Q: The target is a short-chain alcohol dehydrogenase: MKEGQSVGKSDGQVVLLTGAAQGIGRATAKALAARGFRVGLMDRHGDPLNELESELKTMTAVATAQVDVRDAASLKEAVASLEEQLGPTDILVACAGVGTTSNALDLDVEGFRQMLEVNVVGVAHSIAAVLPGMYARQSGHLVGISSVAGYRGMPWMPGYSASKAALTTYLEALRPALKRRGVTITTVYPGFVRTGMTLDTRFRRPVPMLEAEQAAAYLVRAIVRRPRDYTFPLGTAIGMDILRRLPCRLFDWVMDRAGPRALTSEF

The starting minibinder has 71 residues: SDEEHREAESAKAVLGDILASDMADPVTKIFMGLLGVEDPGEQPKFKAMLKKVVAAKTPDEAKQVLEDYFA

Folding the sequences together gives this model.
């Protein structure tokens, strides 16, 4: 009865996170724990998860499962195990993701395949794992992490842009049917965040970047408020929205000037 | 084409409104980053360039303003 339950009826909601061992996912798990959410942490890297669990169990109920979101069967088992420990899932936050840069002289098709498998199919697997329980309860919330880089094809990261655009469309297509079953979806569009993904040696874009903790604060706000869409920070949201609206030929012209300065590689 | 012209003028109108607002500096920083302008000290000149793009009477004038900044 006293197992780390916080006060109040809204406290103690169960949030499952994929990609929890690093980057935005790790920072978000910490922020949610500090707010009294019960957290189920999933990542393919076991040691960082165990370290995070030890830290967070002083704040809230926490459970972990080492799992790769590409493996549908293992993910289903992981969710069942986490729900056994924490209770039914109220919110899924699909933070698992990978990204690489590439250019036209040396396409990385296998990296692109991996990005589709993790960033799109992995999210679909995660949703599929929690959805039966949410349907049975007629209650649940899904948070998908897209990106402002998915608004249009960014020349320095075509595979990443494509994967995030695909995820956005997938979530949009699911939204009406899930709402009829009591399940809502927030699609989050982070701006540029300093993580291992953006520290790729070929990524030298001088855009304003958020630290993971800053991004997590925004993400927690979206998790709590459950908007349809959420883009942050505001300046990035506005600037990328302007960029998204450019006519195709103007967009191509702008991106042509951006490419050589950004990667020091030819396109 | 007439469609491309209208779309370009619409984008300039939105940018003009942003540059007259308290979001001018955050949005300027995003465009600087996307276009590879690394020096924060360039921000006043870059913002001034964007205002010239908005004020340009033709698409060719707007393009020239951008080309002059990056020359």

Where is the site?

A: Mainly on the target's helices between Leu234 and Arg261, with loop residues including Trp156, Pro206 to Pro208, Leu246 and Pro247. Every structure here, and every gain, loss or tie, is computed rather than measured.

Q: Does p.Ile18Val + p.Phe31Arg, in binder helices 1 and 2, disrupt association with the target?

A: The start has no reliable pose, so its contacts are unknown. Yes, predicted association suffers. The variant can't be placed either, leaving the cause unclear.

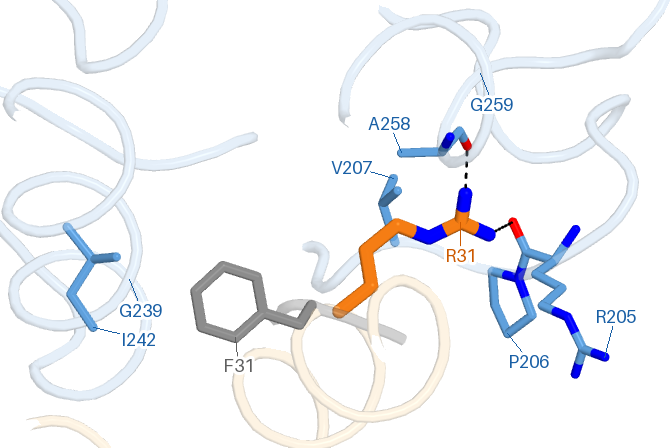
Binder mutation p.Phe31Arg, old side chain gray and new orange, with target residues including Val207, Gly239 and Ile242 in blue. Only one of the repeated predictions is pictured each time, with dashes for its possible hydrogen bonds; the discussion ignores those that don't recur across predictions.

Q: Again from the start, what's p.Glu4Tyr + p.Leu34Tyr, in helices 1 and 2, likely to do to binding?

A: Likely diminish it. Neither model offers trustworthy contacts to explain why, and the start remains the running best.

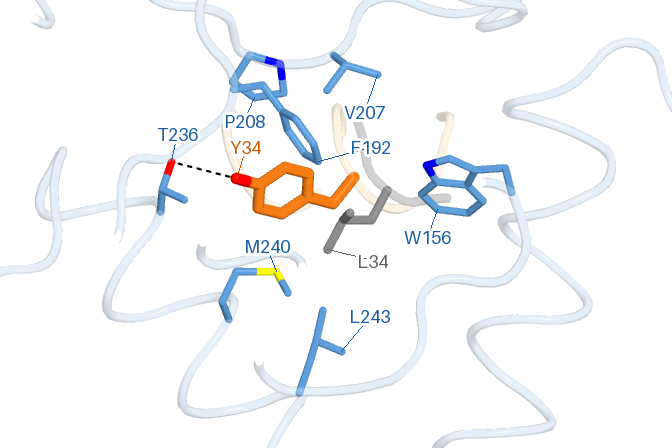
Mutation p.Leu34Tyr with target residues including Trp156, Val207 and Leu243.

Q: Statement: p.Ala8Leu + p.Pro59Thr, in helices 1 and 4, would impair recognition. True?

A: Not true; predicted recognition improves greatly, making this the running best. Leu8 rests against the target's Pro247, and Thr59 against its Arg249. Leucine may add nonpolar contact while removing proline may steady helix 4, but neither can be credited alone.

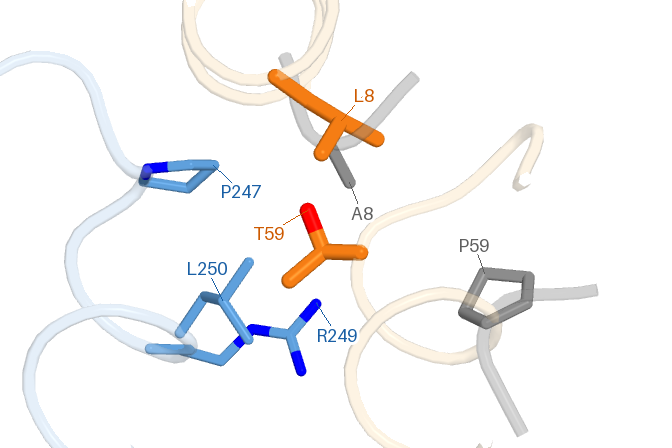
Mutations p.Ala8Leu + p.Pro59Thr with target Pro247, Arg249 and Leu250.

Q: Binder Glu4, in helix 1, touches target Pro247 and forms a salt bridge with Arg249. Does p.Glu4Asp disrupt association?

A: Yes, modelled association weakens, so Glu4 stays. The shorter aspartate keeps both interactions, so the contacts don't explain the loss.

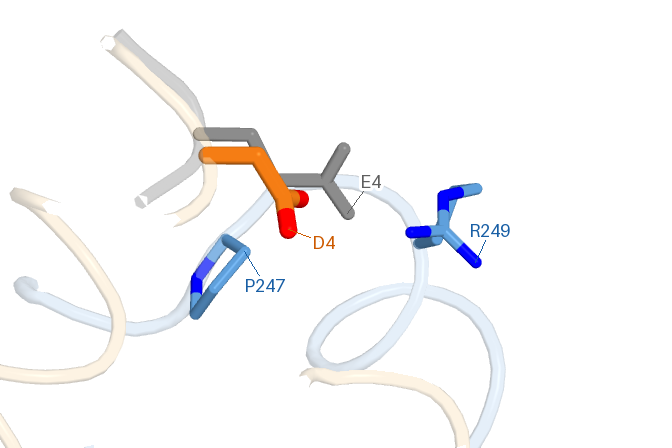
Mutation p.Glu4Asp with target Pro247 and Arg249.

Q: Phe31, in binder helix 2, lies against target Gly239 and Ile242. What's p.Phe31His likely to do to binding?

A: Diminish it sharply, by prediction, and no dependable pose remains. Histidine's smaller, more polar ring probably suits this nonpolar patch poorly.

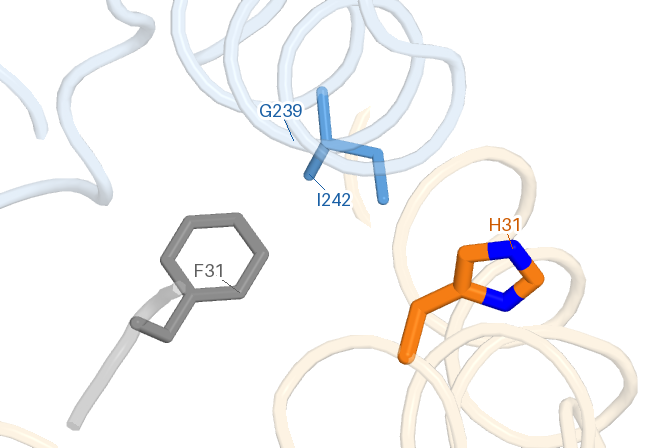
Mutation p.Phe31His overlaid on the earlier design's pose, with target Gly239 and Ile242.

Q: Statement: p.Phe31Arg, at that same patch, would impair recognition. True?

A: True, predicted recognition falls far below the running best, and the binder can't be placed reliably. Burying a charge is probably costly. Both replacements suggest a need for a hydrophobic side chain, and Phe31 stays.

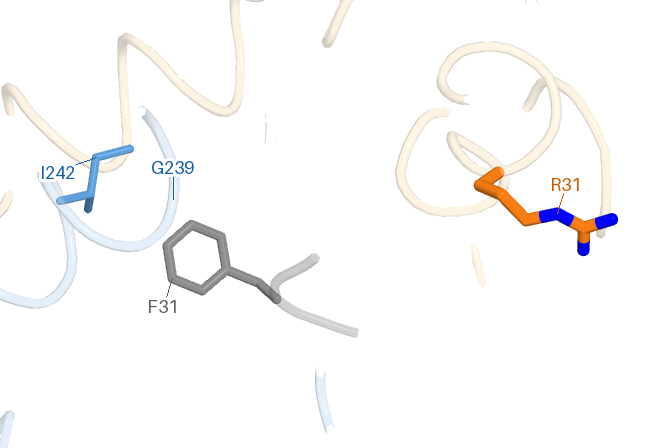
Mutation p.Phe31Arg overlaid on the earlier design's pose, with target Gly239 and Ile242.

Q: Binder Leu15, in helix 1, also meets target Ile242. Does p.Leu15Val disrupt association?

A: Yes, severely in the prediction, so Leu15 is kept. Valine still reaches Ile242, and binder Ile30 gains contact with target Gly235, so the contacts offer little explanation. A shorter, beta-branched side chain may fit less snugly or favor the helix less.

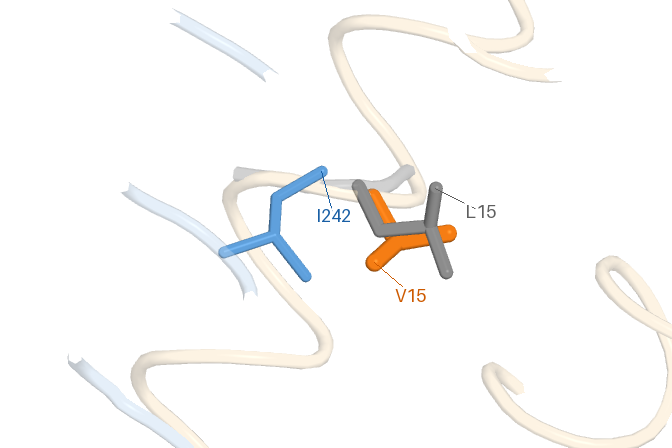
Mutation p.Leu15Val with target Ile242.

Q: Ser10, in binder helix 1, hydrogen-bonds to target Arg245. What's p.Ser10Met likely to do?

A: Likely diminish binding greatly, the model says, so Ser10 stays. Methionine only grazes Arg245. Losing serine's hydrogen bond plausibly outweighs a new one between the backbone of binder Gly36 and target Arg261.

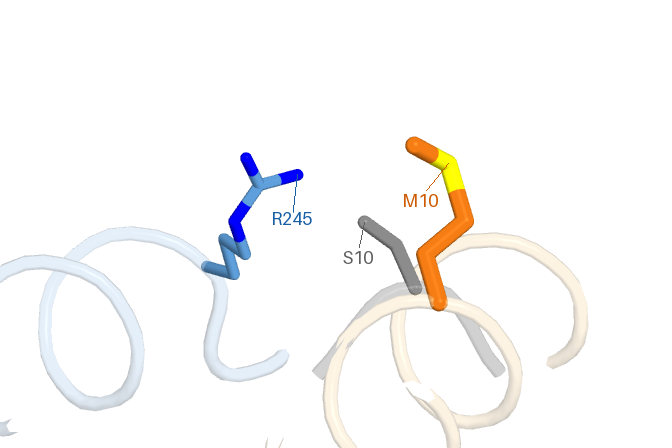
Mutation p.Ser10Met with target Arg245.

Q: Binder Leu66, in helix 4, sits against target Trp253. Statement: p.Leu66Tyr would impair recognition. True?

A: True, computed recognition is far poorer, with no credible pose. Tyrosine's larger, hydroxyl-bearing ring may not fit beside the tryptophan. The running best is unchanged.

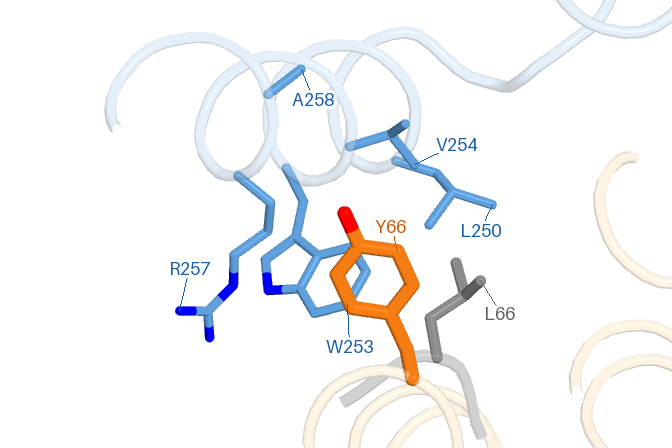
Mutation p.Leu66Tyr with target residues including Leu250, Trp253 and Val254.

Q: Ile30, in binder helix 2, contacts target Pro208 and Thr236. Does p.Ile30Phe disrupt association?

A: No, predicted association is promoted, and this becomes the running best. Phe30 gives up Pro208, keeps Thr236 and adds the target's Gly239, Met240 and Leu243. Binder Phe31 now reaches Leu243 too. The broad ring seems to cover this hydrophobic helix face more fully.

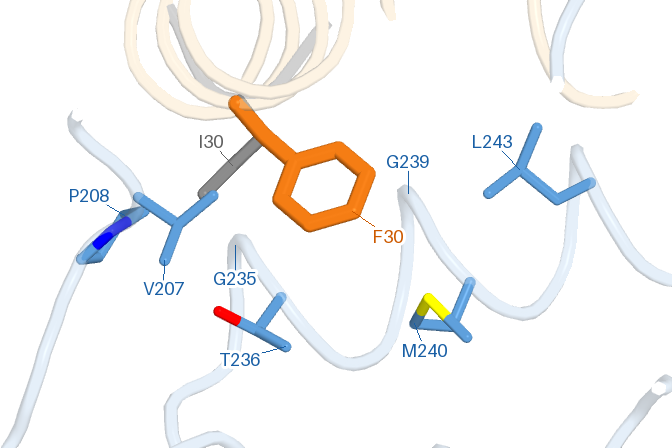
Mutation p.Ile30Phe with target residues including Thr236, Gly239, Met240 and Leu243.

Q: Phe30 covers that face, while Leu35, in the same binder helix, leans on target Arg257. What's p.Phe30Tyr + p.Leu35Tyr likely to do?

A: Binding is expected to drop steeply, and the pose becomes uncertain, so neither is kept. A buried hydroxyl at position 30 or crowding at 35 could be responsible; this round can't separate them.

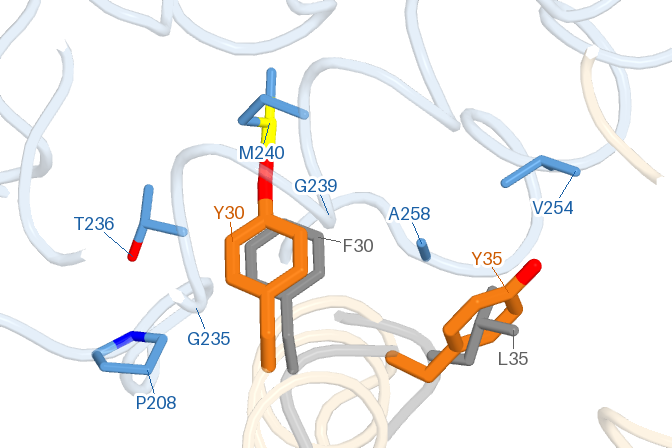
Mutations p.Phe30Tyr + p.Leu35Tyr with target residues including Thr236, Met240 and Val254.

Q: Binder Ile18, in helix 1, presses against target Ile238. Statement: p.Ile18Ala would impair recognition. True?

A: Not true; modelled recognition improves, and Ala18 joins the running best. It hardly reaches Ile238, so added contact isn't the reason. Alanine may favor the helix or relieve crowding. Valine appears here only alongside p.Phe31Arg, so it offers no clean comparison.

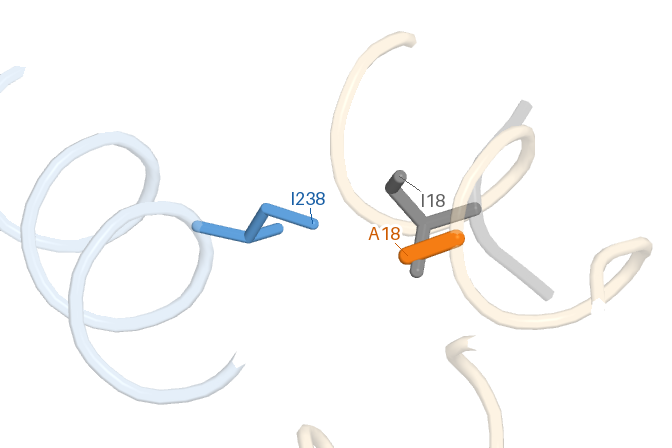
Mutation p.Ile18Ala with target Ile238.

Q: Gly33, in binder helix 2, skims target Pro206 and Val207, while Phe70, in helix 4, meets target Trp253 and Arg257. Does p.Gly33Met + p.Phe70Leu disrupt association?

A: No, predicted association is essentially unaffected, and the pair isn't carried forward. Met33 settles against target Val207 and Pro208, but Leu70 keeps only Trp253, and binder Leu35 loses target Val254. The gains and losses may cancel.

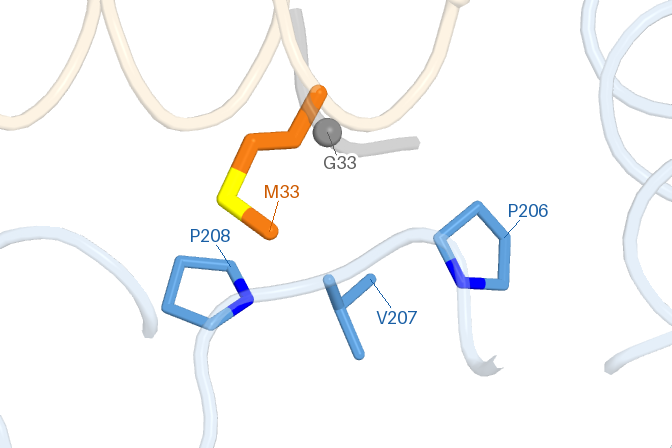
Mutation p.Gly33Met with target Pro206, Val207 and Pro208.

Q: In binder helix 4, Asp60 forms a salt bridge with target Arg249, and Glu67 both touches and hydrogen-bonds to target Trp253. What's p.Asp60Pro + p.Glu67Met likely to do?

A: Likely little to predicted binding, so the running best stands. Pro60 makes no consistent contact, and Met67 touches Trp253 without the hydrogen bond. Binder Thr59 loses Arg249, while binder Glu38 gains target Pro206. Those polar links may be dispensable, or their loss offset.

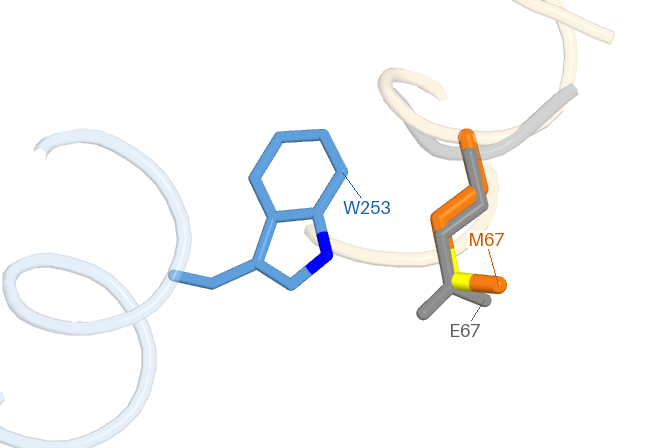
Mutation p.Glu67Met with target Trp253.

Q: Binder Ala11, in helix 1, nestles against target Arg245 and Leu246. Statement: p.Ala11Lys would impair recognition. True?

A: True, the predicted loss is large, so Ala11 stays. Lys11 keeps only Leu246, and binder Glu4, Glu7 and Leu8 all lose target Pro247. A long, positive side chain near Arg245 probably pushes this end of the helix away.

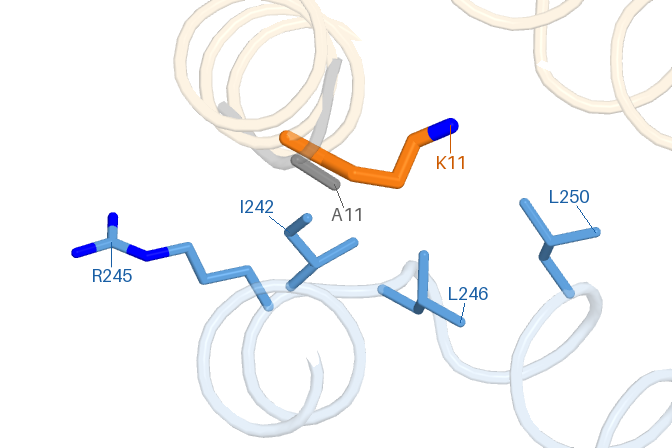
Mutation p.Ala11Lys with target Ile242, Arg245, Leu246 and Leu250.

Q: Which design ranks best overall?

A: The one carrying p.Ala8Leu + p.Ile18Ala + p.Ile30Phe + p.Pro59Thr, which ranks far above the start and has a confidently predicted interface: SDEEHRELESAKAVLGDALASDMADPVTKFFMGLLGVEDPGEQPKFKAMLKKVVAAKTTDEAKQVLEDYFA

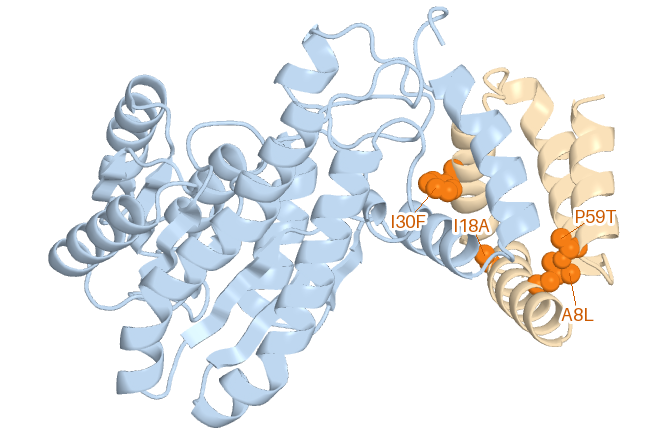
The whole final complex, target pale blue and binder pale orange, with side chains that differ from the start as orange spheres.

Q: What does this target want from a binder?

A: The predictions favor a hydrophobic center, with binder Phe30, Phe31 and Leu15 covering the target helix around Gly239, Ile242 and Leu243. Binder Leu34 spans target Trp156, Val207, Leu243, Met255 and Ala258, while binder Leu66 and Phe70 meet target Trp253.

Along binder helix 1, they favor small alanines at 11 and 18, Ser10 hydrogen-bonding to target Arg245, and glutamate over aspartate at 4, opposite target Arg249. Binder Leu8 and Thr59 are supported as a pair.

They disfavor polar or charged residues at binder position 31, valine at 15, methionine at 10, lysine at 11, and tyrosine at 66 or at 30 and 35 together. Positions 33, 60, 67 and 70 look more tolerant, though only paired mutations support that.